Changing an antibody Fv against a bacterial zinc-finger protein

The surface that this antibody covers combines an N-terminal tail, several short strands bearing nonpolar and acidic side chains, and a loop rich in proline and histidine. It belongs to the target, a zinc-finger domain-containing protein from Alphaproteobacteria. All structures and binding effects described here come from computation, and none has been measured.

Target sequence: MAGHPIPHFSNDAGHSTITVGVKEFMCVGANPPHDHPHVYLDMGDEPEIVCGYCSTLYRYDAALRADETRPEGCLFAAAA

Starting antibody: VH: EVKLEESGGGLVQPGGSMKLSCAASGFPHKSYMIDWVRQSPEKGLEWVAEIIKRKKGDAIHYAESVKGRFTVSRDDSKSSVYLQMNSLRAEDTGIYYCSGEDSYYWGQGTLVTVSA VL: QVVLTQSPGIMSASPGEKVTITCSASSSVYEMYWFQQKPGTSPKLWIYSASILKSGVPARFRGSGSGTSYSLTISRMEAEDAATYYCQQDDYDSATFGGGTKLEIK

In silico complex, binder last:
Amino acid sequence: MAGHPIPHFSNDAGHSTITVGVKEFMCVGANPPHDHPHVYLDMGDEPEIVCGYCSTLYRYDAALRADETRPEGCLFAAAA
Amino acid sequence: EVKLEESGGGLVQPGGSMKLSCAASGFPHKSYMIDWVRQSPEKGLEWVAEIIKRKKGDAIHYAESVKGRFTVSRDDSKSSVYLQMNSLRAEDTGIYYCSGEDSYYWGQGTLVTVSA
Amino acid sequence: QVVLTQSPGIMSASPGEKVTITCSASSSVYEMYWFQQKPGTSPKLWIYSASILKSGVPARFRGSGSGTSYSLTISRMEAEDAATYYCQQDDYDSATFGGGTKLEIK
């Protein structure tokens, strides 16, 4: 509720793994209306985490910017 | 499935103290965000506090109206988040909800009445 | 502290009527949420990120806006839409709600 700006990622394409440039973020799952509850994920010192709702494996790569993903296009953006 | 249940409300005199509990289960991860929100006929919905359980240490935020009087804590062994309310005032009267998963889940609420 | 002003405070609409509820912010906000609440129940998340309907919300609802001006629109009022609607914004370390709009069916 009180939070700011932490990246949100989606896996609408169904990738088994998404590489991201941050260790704290929100997973939305598929794009609306099929999204799961937006869940806060925190890798801590680990290089990866699996979302408990959608099973997406997120891996950290420090070379990526906070808004980058690999595969590309998994940054969740609110519709204009 | 996430399940939230508030408890601990009741009648208390101005200047008194009360501790609310939010029993929180079914989160798929050890990290989470939980908010306290209250509601009264006079003010409608009012955000009170947030706890973010982080591996690097909890982040806790309070509404200006409750800073210094209310304290959020948690006990993982009981799957619970708490709201300790001190120096209660009549304007603290309302239904207190806990909310989780970015407002996807809400408990049923617990009534707090601050009255002489 | 961001203040949200909802308008109108109370309104009535006939079945099939278009309804627009507004939420004005005292400064630009990062995230805008809408909640629906019926008497005796907890609030329900209805719209998030200003324009995205939560799963299960009827398609007749629409959220729009940016910056300081936001709205919730019902294209065709139905009896079940009678409720109180709240907007809510996020800031860095705080959140605030609007005062609510009570929507009644005529």

Antibody residues carry the prefix HC (heavy chain) or LC (light chain), and residues without a prefix belong to the target. Numbering is sequential along each chain. At the start, the target's M1 lies between the two chains, CDR-H1 and CDR-H2 cover the strands around Y40, and CDR-H3 meets the loop at P37 and H38. Each design is made from, and compared with, the best so far, called the template.

1. Grafting HC Y105S/LC Y92S onto the starting antibody greatly improves its predicted grip. The tyrosines, in CDR-H3 and CDR-L3, rest against P37 and H4 respectively, whereas the serines make little or no contact. Meanwhile HC S31 gains contact with D42, HC E101 with P37 and HC D102 with M26. Removing bulk may let the loops settle more closely, although neither change is tested alone. This design becomes the template.

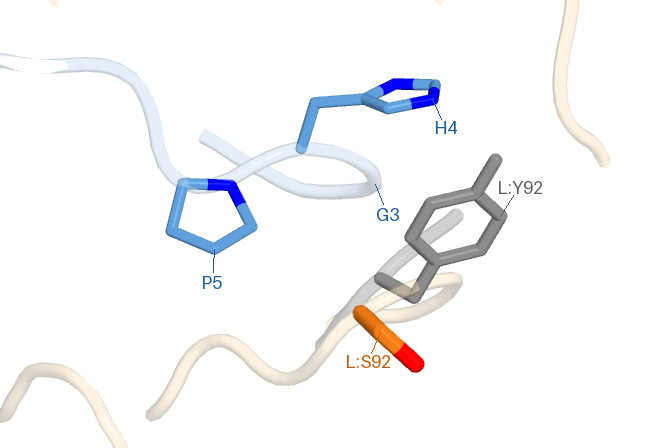
LC Y92S beside target G3, H4 and P5, with the old side chain gray, the new one orange and target residues blue. The close-ups each come from a single predicted structure, whose polar contacts are dashed; the text counts only contacts that most of the models share.

2. For HC M33F/HC Y104F, predicted affinity declines. In CDR-H1, HC F33 keeps the methionine's contacts with M26 and Y40 but not I6. In CDR-H3, HC F104 still lies against P37 and H38 but lacks the hydroxyl that bonds to D35 and H38. HC D102 also loses its hydrogen bond to H8, so weaker polar anchoring may explain the decline. The template stays.

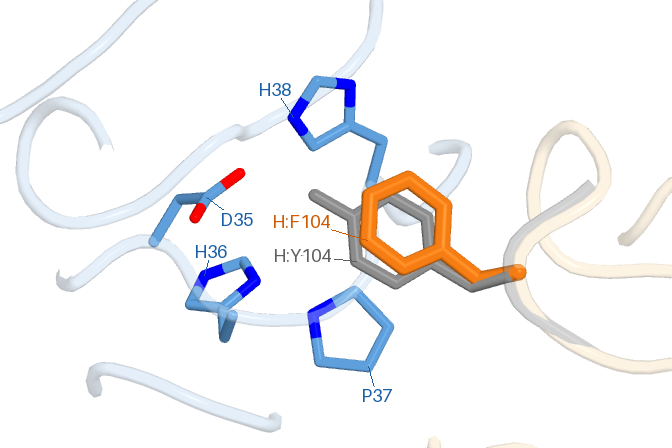
HC Y104F beside target D35, H36, P37 and H38.

3. With HC H29F/LC V29A/LC S92Y, computed binding deteriorates sharply. HC H29, in CDR-H1, nestles against L41, I49 and C51 and hydrogen-bonds to the G52 backbone. Phenylalanine cannot form that bond and keeps none of these contacts. The two LC positions contribute little contact before or after, making the histidine's loss the likeliest cause. The changes are dropped.

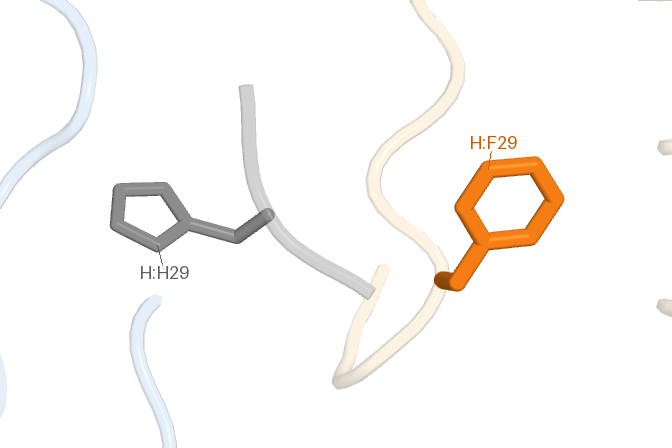
HC H29F, with the old binder laid onto the new pose and no target residue near enough to draw.

4. Upon HC P28W/HC D102Y/LC S49Y, the complex is predicted to form less readily. The compact CDR-H1 proline fits against V39, G52 and Y53, while tryptophan finds no lasting partner. HC Y102 touches H8 and H38 without the aspartate's hydrogen bonds to them. In CDR-L2, LC Y49 adds a bond to H8 and contacts with F76 and A77, apparently too little to compensate. The template is retained.

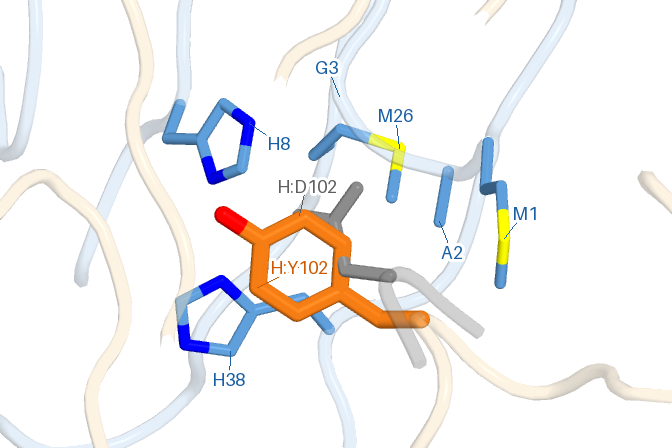
HC D102Y among target M1, A2, G3, H8, M26 and H38.

5. The antibody is modified through HC D35M/HC R54K/LC I52L, and its expected affinity falls. HC M35 still touches M1, and the CDR-H2 lysine preserves the salt bridge to E24. However, the CDR-L2 leucine keeps F76 while losing P32, and HC S31 loses its bond to D42. Several small disturbances may add up. None of the changes is kept.

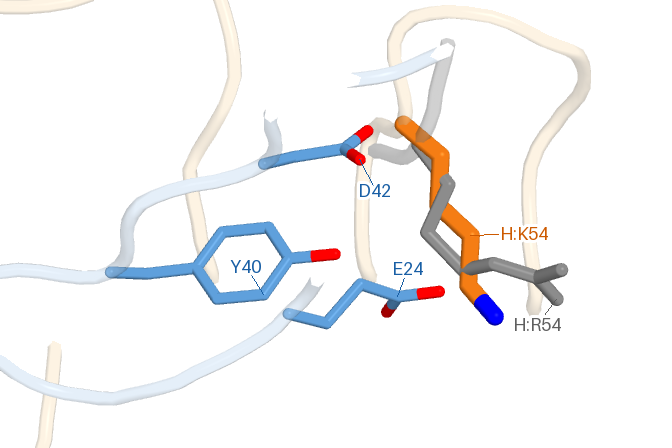
HC R54K near target E24, Y40 and D42.

6. With HC Y104F/LC Y30F/LC E31S, the antibody is predicted to hold the target more firmly. HC F104 again keeps its ring contacts and gives up its hydrogen bonds. In CDR-L1, LC F30 loses P5, and LC position 31 has no stable contact in either form. Elsewhere HC K56 gains a salt bridge to E24, but the contacts do not clearly explain the improvement. This design becomes the template.

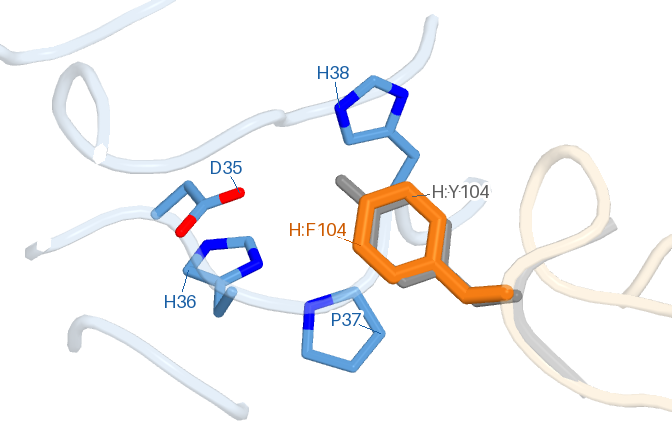
HC Y104F against the target loop from D35 to H38.

7. Grafting HC H29Y/HC E50L/HC D102R onto the template greatly loosens its predicted grip. The original side chains all make hydrogen bonds: HC H29 to the G52 backbone, HC E50 in CDR-H2 to the M1 backbone, and HC D102 to H8 and H38. The new design cannot be placed reliably on the target, so disruption of these anchors is only an inference. The template stays.

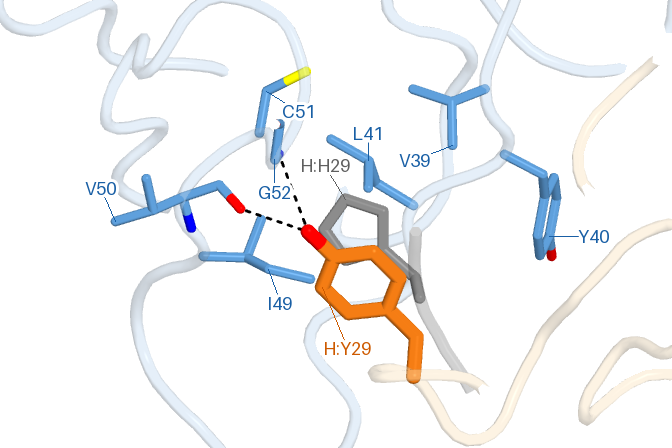
HC H29Y with target V39 to L41 and I49 to G52.

8. For HC H29N/HC F104Y/LC F30Y, computed affinity shows a large decline. Both restored tyrosines recover their earlier contacts. Asparagine bonds to the backbone of V50 and G52 and touches L41, but loses I49 and C51, while HC S31 parts from D42. This suggests that hydrogen bonding alone cannot replace the histidine ring. The changes are discarded.

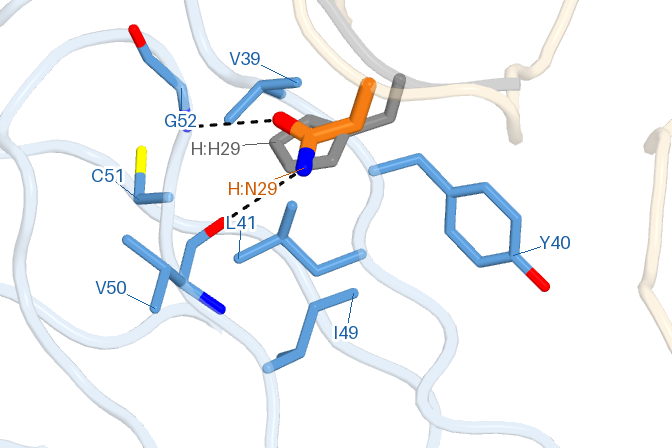
HC H29N near target residues including L41, I49, V50, C51 and G52.

9. After LC D90L/LC D91S, predicted binding persists about unchanged. In CDR-L3, the leucine only grazes M1, which the aspartate contacts steadily, and LC position 91 remains peripheral. LC A95 gains contact with A2 as HC D35 and HC V37 lose M1. The two negative charges seem dispensable in this setting, but the template is not replaced.

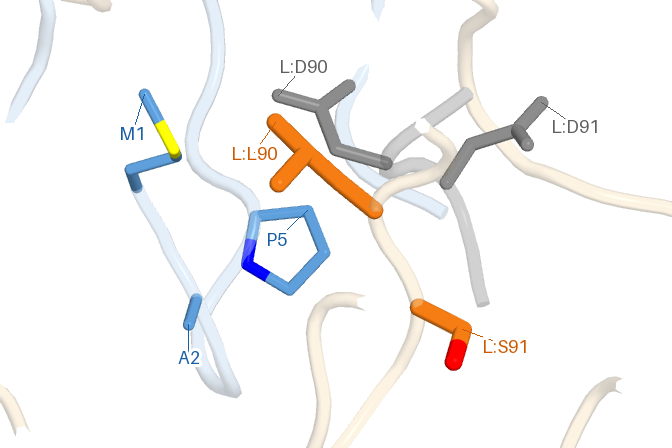
LC D90L/LC D91S beside target M1, A2 and P5.

10. Upon HC M33F/HC S105D/LC F30Y, the modelled complex forms more readily. HC F33 retains M26 and Y40 and exchanges I6 for H4, a neighborhood suited to an aromatic ring. LC Y30 regains P5, while HC D105, like the serine, has no stable partner. HC E101 shifts its hydrogen bond from Y53 to the Y40 backbone. Because HC M33F also appears in the weaker design 2, any benefit from it may depend on context. All three changes enter the template.

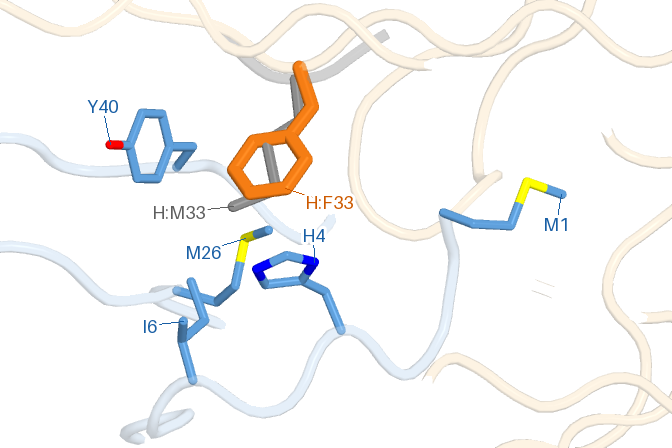
HC M33F among target M1, H4, I6, M26 and Y40.

11. Through LC Y33F/LC Y48S/LC S49E, expected affinity falls steeply. LC F33, in CDR-L1, preserves contact with A2 and G3, and LC E49 reaches F76. The clearest loss is at framework residue LC Y48, which bonds to D35 and leans on H38 and F76. Serine does neither, probably because it is too short. The template stands.

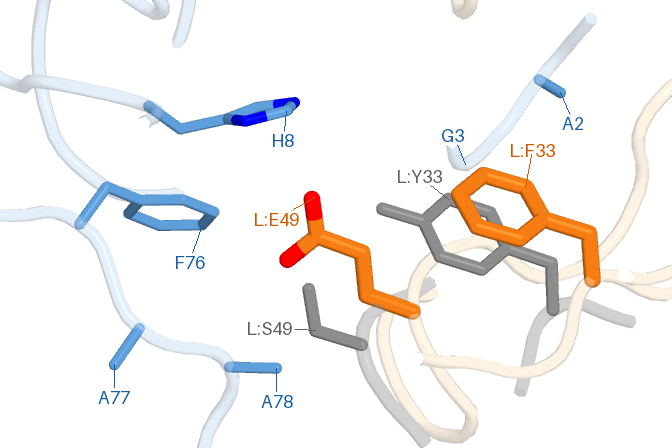
LC Y33F/LC S49E with target A2, G3, H8 and F76 to A78.

12. With HC D35T/LC Y33L, the antibody is predicted to hold the target far less firmly. In the template, HC D35 of CDR-H1 bonds to the M1 backbone and LC Y33 covers A2 and G3. No dependable arrangement emerges for the new complex, but both changes plausibly disturb the seat for the target's tail. Neither is kept.

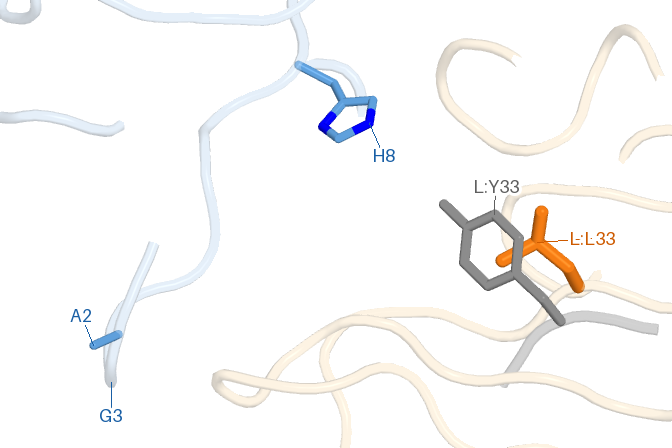
LC Y33L near target A2, G3 and H8.

13. Grafting HC Y32F/HC R54L/LC Y30N onto the template loosens its computed grip severely. HC Y32, in CDR-H1, only brushes Y40, whereas HC R54 pairs with E24 and LC Y30 rests on P5. Leucine cannot form a salt bridge, which may contribute, but the new contacts are too uncertain to interpret. The template stays.

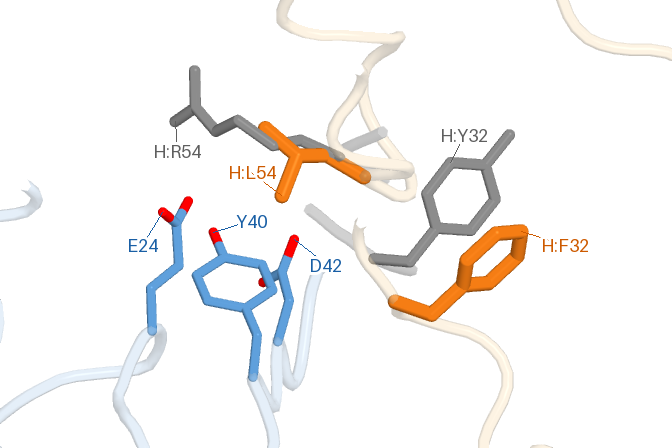
HC R54L/HC Y32F near target E24, Y40 and D42.

14. For HC F33I/LC Y48G/LC L53R, predicted affinity declines. Isoleucine keeps Y40 but misses H4 and M26, and glycine loses the tyrosine's contacts with D35, H38 and F76. In CDR-L2, arginine gives up a marginal contact with P32. The loss of two aromatic rings is a reasonable explanation. The changes are dropped.

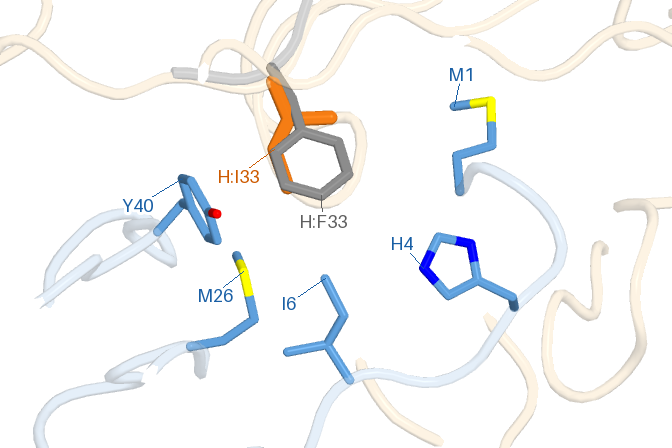
HC F33I among target M1, H4, I6, M26 and Y40.

15. After HC H29F/HC F33M/HC F104Y, modelled binding deteriorates greatly. The antibody's position on the target is unresolved. HC M33 and HC Y104 both occur in an earlier template, so suspicion falls mainly on the loss of HC H29 and its bond to G52, as in design 3. The template is retained.

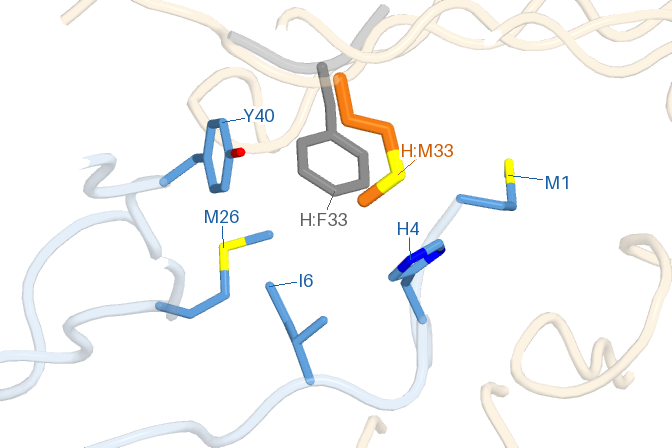
HC F33M, with the variant laid onto the earlier design's pose, beside target M1, H4, I6, M26 and Y40.

16. Upon HC S103A/LC D90Y/LC D91R, the complex is expected to form far less readily. HC S103, in CDR-H3, and LC D91 only skim the tail, but in this template LC D90 bonds to the M1 backbone and touches H4. Given the tolerance of leucine and serine in design 9, the larger tyrosine and arginine may crowd the tail, though no trustworthy structure confirms this. The changes are not kept.

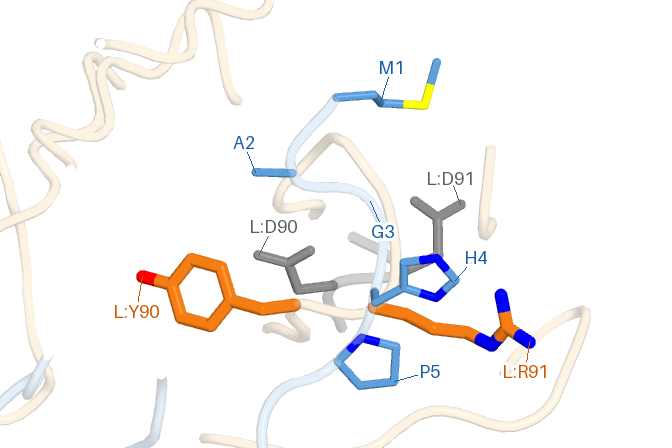
LC D90Y/LC D91R beside target M1 to P5.

The best design overall is design 10, which is predicted to bind far better than the starting antibody and has a confidently modelled interface. Its net changes are HC M33F/HC Y104F/HC Y105D/LC E31S/LC Y92S.

Final antibody: VH: EVKLEESGGGLVQPGGSMKLSCAASGFPHKSYFIDWVRQSPEKGLEWVAEIIKRKKGDAIHYAESVKGRFTVSRDDSKSSVYLQMNSLRAEDTGIYYCSGEDSFDWGQGTLVTVSA VL: QVVLTQSPGIMSASPGEKVTITCSASSSVYSMYWFQQKPGTSPKLWIYSASILKSGVPARFRGSGSGTSYSLTISRMEAEDAATYYCQQDDSDSATFGGGTKLEIK

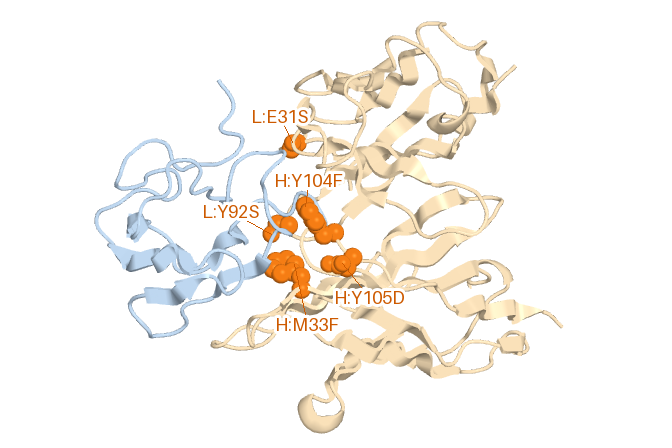
The whole final complex, with the target pale blue, the antibody pale orange and side chains that differ from the start as orange spheres.

Since the changes come in groups, preferences at single positions remain inferences. Along the target's strands, the predictions favor a compact proline at HC 28 and, most consistently, histidine at HC 29, which combines ring packing with a backbone hydrogen bond. Phenylalanine or methionine at HC 33 covers M26 and Y40, and basic HC R54 and HC K56 face E24. Around H38, the favored designs have aspartate at HC 102, an aromatic ring at HC 104 and tyrosine at LC 48. They hold the tail with acidic HC D35 and HC E50, aromatic LC Y33 and nonpolar framework residues around M1.

The predictions also favor small polar residues over tyrosine at HC 105 and LC 92. They argue against replacing HC H29, shortening LC Y48, removing the acidic HC anchors, or adding bulk at HC 28, LC 90 and LC 91.